# Substitutions in a minibinder against ribonucleoside hydrolase RihC

The target was ribonucleoside hydrolase RihC from Eubacteriales.

Target sequence: MNKRPIIIDCDPGTDDAIALFMALASEDIDVRAITVVSGNQTIEKTSNNAINIVDFLGKDVKVAKGAVRPLTREVFLADFVHGDSGVGNTVFPKAKADFYEKNAVDTIYEEAMKCNGELELVSIGPLTNIANLLMTYPEVKDKIKRLVIMGGAIFGGNDSPAAEFNIYVDPEAARIVFESGIPLVMVGLDATHKAKVFENEIREIESYNKVGKYAAEIMDFVKCFYESLGFGGIVMHDPCALAYVLDESIVKTEEYHVDIETRGELTRGKTVVDIYKVTGKEPNAYVAVDVDREKFVALIKELIKKYN

Starting binder sequence: SLEELKKEARRLLDILEDYYKDGDTNTGMHMRFLKRALESDDESKIEEVIEVVKDYMREFKIGEDV

All structures and changes in binding described here were predicted, not measured.

## Helix 2 and the loop before it

In trial 1, the binder's D24I variant was predicted to bind worse than the starting design, which remained the parent. Loop residue D24 had only grazed target R69, and isoleucine made no lasting contact. Nearby, binder N26 lost its packing against R69 and its hydrogen bond to the target P70 backbone, suggesting an indirect effect on how the start of helix 2 was seated.

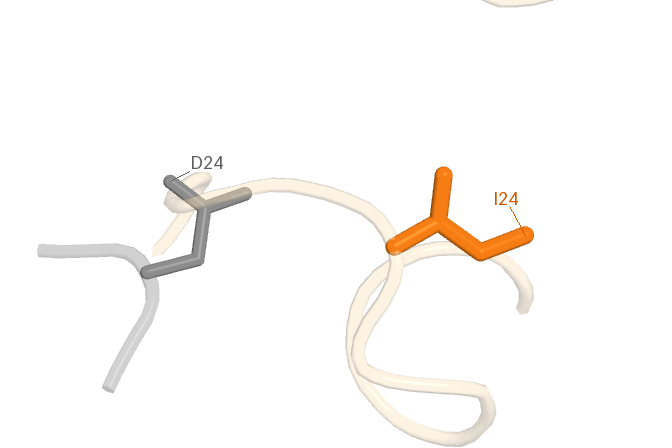
D24I, with the parent overlaid on the new pose, the old side chain in gray and the new in orange; target residues, blue in close-ups, are too distant to appear here. These views use one predicted model apiece and draw its polar contacts as dashes; some don't hold up in repeat predictions, and the text doesn't count them.

For F33V in trial 2, predicted binding went down, and the parent was retained. Binder F33, on helix 2, had rested against target L71, N132 and M135. Valine reached only target M135 and T136, probably because it was too small to cover this largely nonpolar patch.

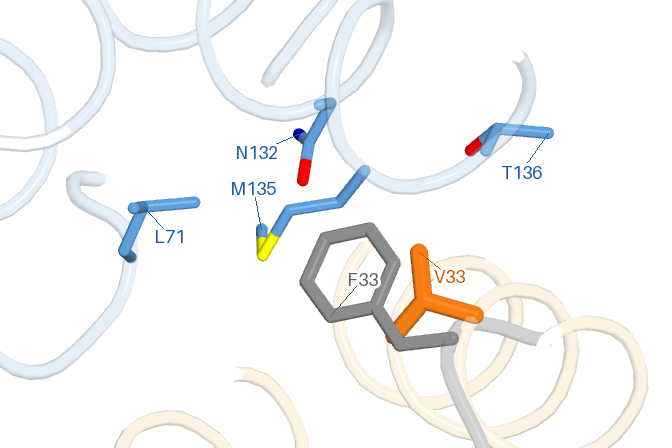
F33V beside target L71, N132, M135 and T136.

The R32Y variant of trial 3 was dropped, with far worse predicted binding. From helix 2, binder R32 had formed a salt bridge with target D106, packed against T136 and hydrogen-bonded to Y137. The variant could not be placed reliably on the target, so its contacts were unknown. Loss of the charge pair was a plausible cause, since tyrosine has no positive charge to offer aspartate.

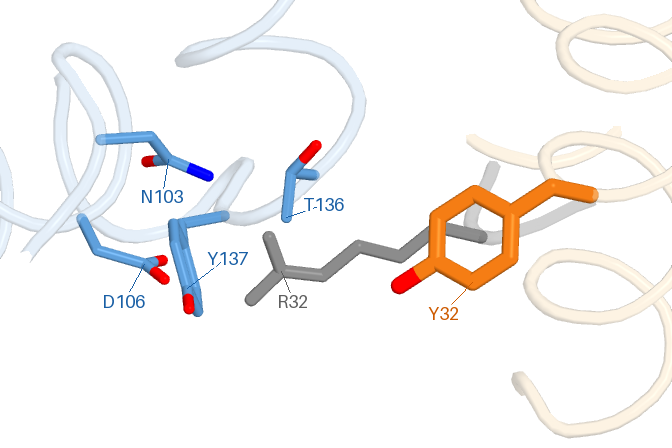
R32Y with target N103, D106, T136 and Y137.

## Helix 3 opposite target E172 and R175

Trial 4, D55M, registered a rise in computed affinity, and the variant became the parent. On helix 3, binder D55 had lain against target T72 with its negative charge close to target E172. Methionine packed against both residues. Replacing the carboxylate with a neutral side chain probably relieved electrostatic repulsion.

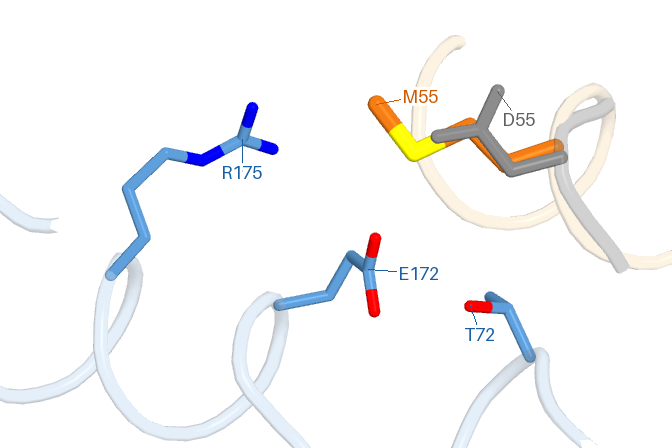
D55M near target T72, E172 and R175.

Trial 5 examined E51Q and found approximate parity with the parent in predicted binding, so it was not adopted. Binder E51 had formed a salt bridge from helix 3 to target R175, whereas glutamine had no steady partner. Packing also shifted elsewhere, including around target L71. Either the salt bridge contributed little or these shifts offset its loss.

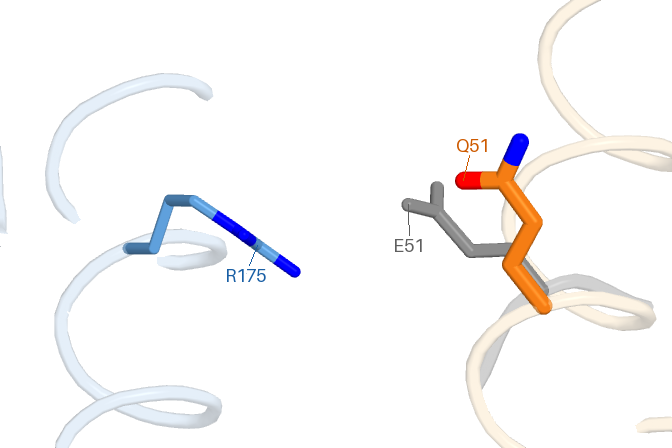
E51Q and target R175.

## The helix ends and the target loop from R69 to E74

In trial 6, E39K hindered predicted binding and was discarded. Neither side chain at this position, late in binder helix 2, held a contact with the target. Binder H30 and V52 gained packing against target L71, while binder M29 lost it and binder R32 lost packing against target T136. These mixed changes did not explain the result.

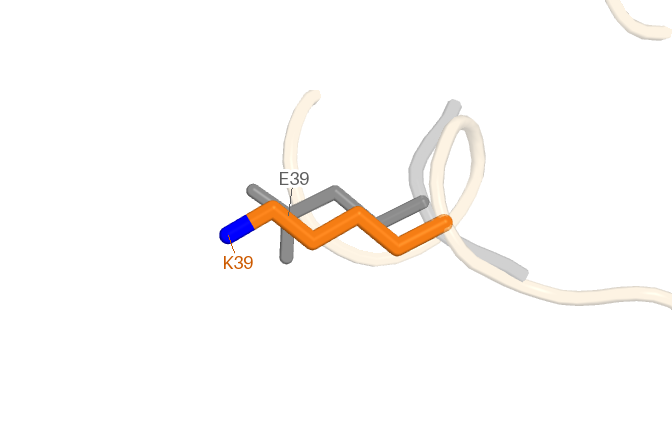
E39K, with no target residue near enough to be drawn.

The N26A variant of trial 7 was predicted to bind better and became the parent, carrying D55M with it. Early in helix 2, binder N26 had touched target R69 and hydrogen-bonded to the P70 backbone; alanine kept only the R69 contact. Alanine favors helices and has no polar side-chain group to desolvate, which may have outweighed the lost bond. Packing shifted around target L71 and V105 too, but the same shifts had accompanied E51Q without benefit.

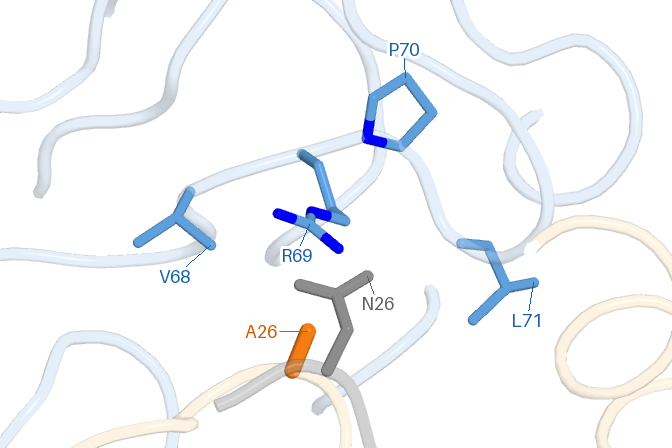
N26A beside target V68, R69, P70 and L71.

With F60I in trial 8, modelled binding fell, and the parent was kept. At the end of helix 3, binder F60 had lain across target R69, R73 and E74, whereas isoleucine only brushed R69. Long charged side chains offer methylene groups for packing, and the broad aromatic ring apparently spanned them better than a shorter, branched residue.

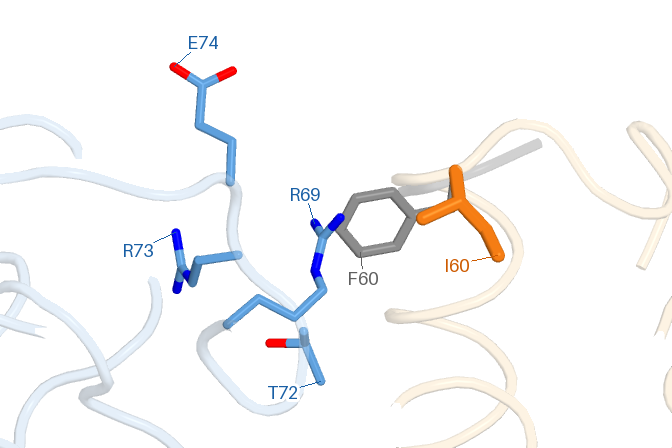
F60I with target R69, T72, R73 and E74.

The A26D variant of trial 9 brought no clear gain or loss in predicted binding, so alanine stayed. Aspartate preserved the packing against target R69 and added a salt bridge to it. That attraction may have been cancelled by the cost of desolvating the charges or of giving up a helix-favoring residue.

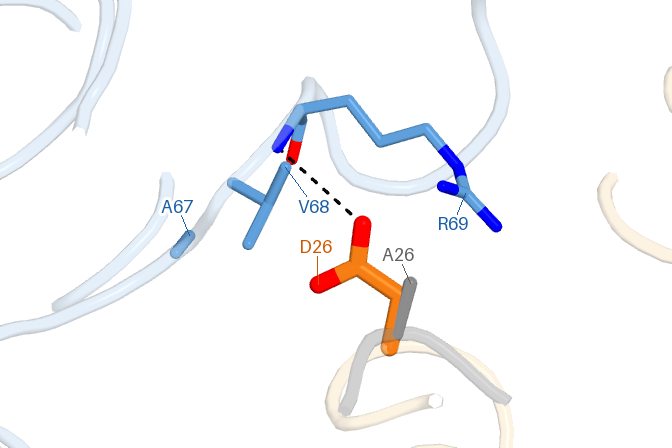
A26D near target A67, V68 and R69.

Trial 10, E59R, registered a fall in computed affinity and was not carried forward. Binder E59, on helix 3, had packed against target T72 and R73 despite the nearby negative charge of E74. Arginine retained that packing, hydrogen-bonded to T72 and formed a salt bridge with target E172, but brought its positive charge close to R73. On this surface of mixed charge, the new repulsion may have outweighed the added bonds.

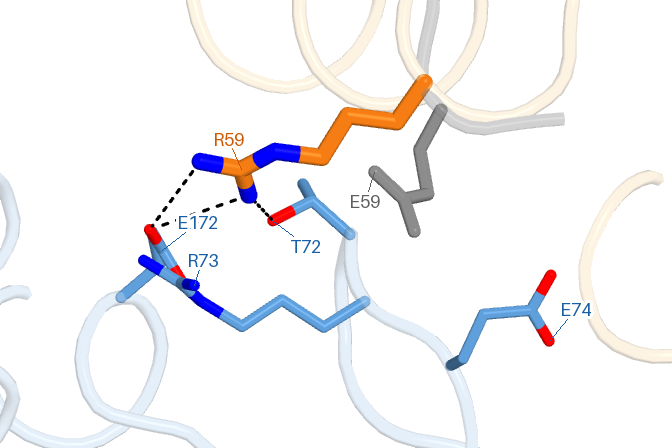
E59R among target T72, R73, E74 and E172.

Trial 11 examined A26R and found a loss of predicted binding relative to the parent, which was retained. Like alanine, arginine packed against target R69, and it added hydrogen bonds to the target backbone at P70 and R73. However, it set a positive charge beside R69, while binder M29 and E59 lost packing against target V105 and T72, respectively. Repulsion and bulk could both have contributed.

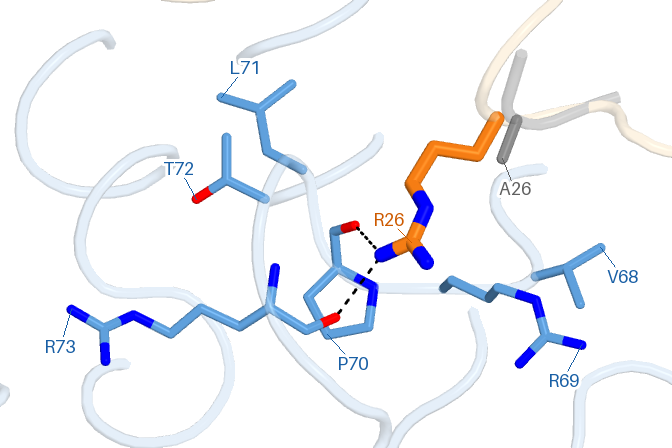
A26R alongside target residues V68 through R73.

## The surface around target L71, T72 and M135

In trial 12, F33V, now made in the parent carrying N26A and D55M, hindered predicted binding and was again rejected. Where binder F33 had met target L71, N132 and M135, valine touched only M135. The substitutions accumulated elsewhere did not appear to have made the ring dispensable.

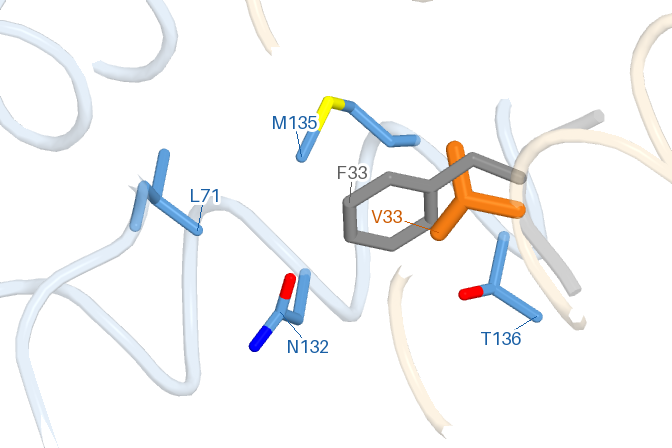
F33V with target L71, N132, M135 and T136.

The R36L variant of trial 13 was expected to bind worse, and the parent stood. From helix 2, binder R36 had packed against target T136, hydrogen-bonded to its backbone and formed a salt bridge with E139. Leucine preserved only the packing, and binder E48 and V49 also lost contact with target M135. The polar tip of arginine probably helped to anchor this region.

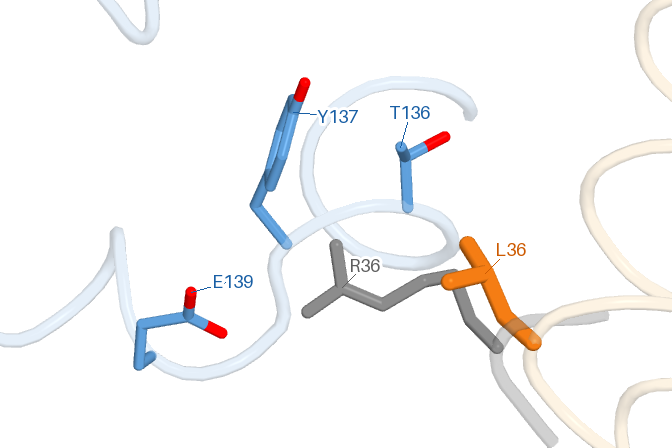
R36L beside target T136, Y137 and E139.

For K45H in trial 14, predicted binding went up, and the variant became the parent. Early in helix 3, binder K45 had hydrogen-bonded to the target L134 backbone and touched P138. Histidine bonded to the target M135 backbone instead and packed against both M135 and P138. Its compact ring may have fitted this nonpolar surface better than flexible, charged lysine while still satisfying a backbone group.

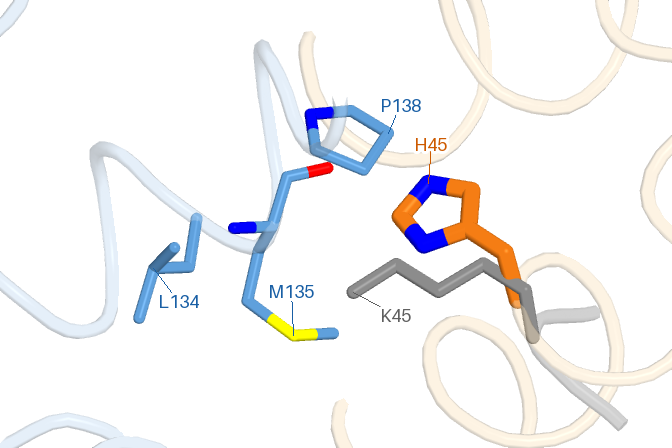
K45H near target L134, M135 and P138.

The H30Q variant of trial 15 neither gained nor lost appreciably in modelled binding and was set aside. Both histidine and glutamine at this helix 2 position hydrogen-bonded to the target L71 backbone. Their polar groups have similar reach, which probably allowed one to stand in for the other.

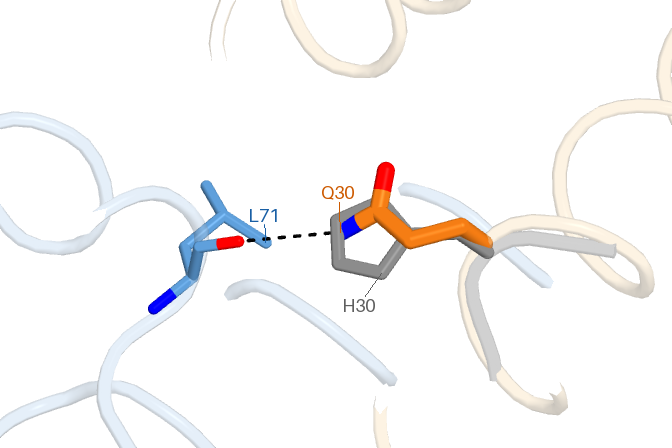
H30Q and target L71.

Trial 16, M55S, left computed affinity essentially flat, and methionine was retained. Binder M55 had packed against target T72 and E172, whereas serine touched only T72. That a small polar residue did about as well suggested that the earlier gain from D55M came mainly from removing the negative charge, with little owed to the added packing.

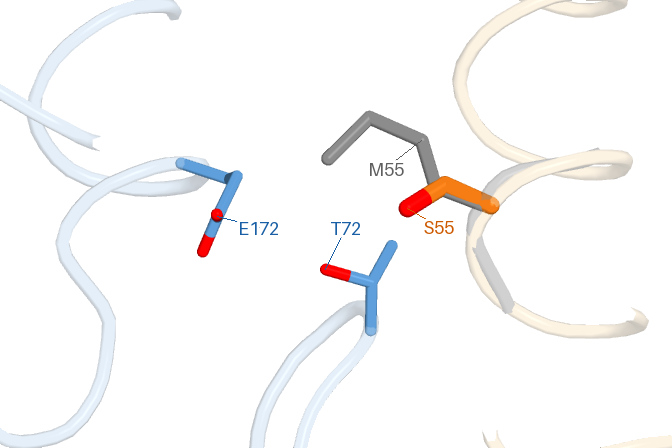
M55S with target T72 and E172.

In trial 17, F33L weakened predicted binding and was rejected. Leucine kept the contact that binder F33 had made with target M135 and picked up T136, but lost L71 and N132. The salt bridge between binder R36 and target E139 also disappeared. Together with the valine results, this suggested that the site needed the size and flat shape of the ring as well as hydrophobicity.

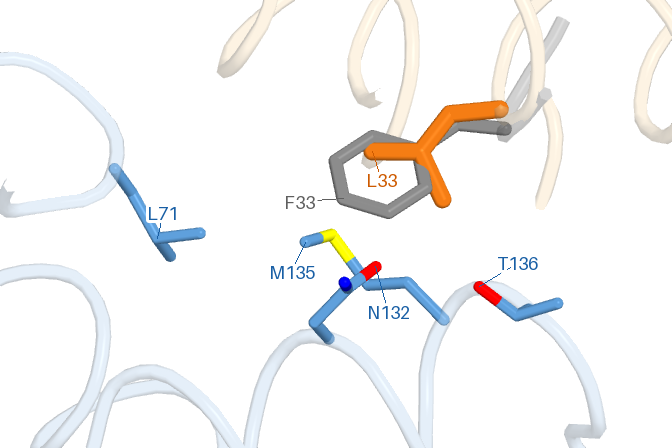
F33L beside target L71, N132, M135 and T136.

## The interface as a whole

The best design came from trial 14 and carried N26A, K45H and D55M. It was predicted to bind far better than the starting design, and its interface was modelled with confidence.

Final binder sequence: SLEELKKEARRLLDILEDYYKDGDTATGMHMRFLKRALESDDESHIEEVIEVVKMYMREFKIGEDV

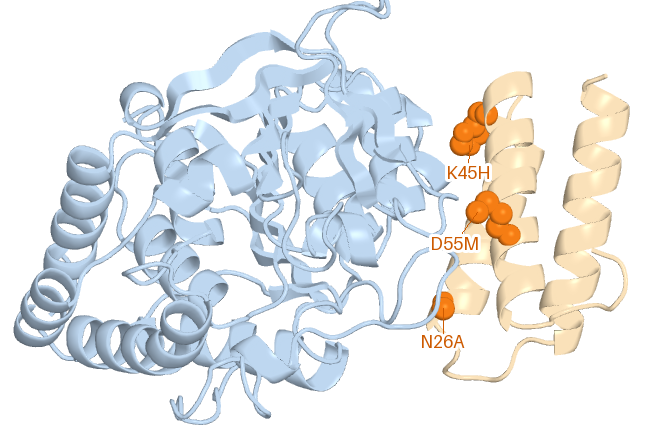
The final complex, with the target in pale blue, the binder in pale orange and the side chains changed by N26A, K45H and D55M as orange spheres.

The predictions favored an interface carried by aromatic packing and well-placed arginines. On binder helix 2, F33 covered target L71, N132 and M135, while binder R32 and R36 paired with target D106 and E139, respectively. On helix 3, binder F60 spanned target R69, R73 and E74. Every replacement tried at these positions lowered predicted binding, R32Y most severely.

Around this core, the predictions favored a neutral residue at binder position 55, either methionine or serine, and histidine at position 45 against target M135 and P138. Position 26 did best with alanine or aspartate, and position 30 accepted either histidine or glutamine as a partner for the target L71 backbone. The salt bridge from binder E51 appeared dispensable. Binder M29, E48, V49, V52 and Y56 also packed against the target, but their preferences were not tested.

The predictions argued against exchanging either interface phenylalanine for a smaller aliphatic residue, and against arginine at binder position 26 or 59, next to target R69 or R73. Positions with little or no direct contact were not necessarily free to change, as D24I and E39K showed. Added hydrogen bonds and salt bridges did not by themselves improve predicted binding, which was better served by preserving the aromatic and arginine anchors and avoiding new clashes between like charges.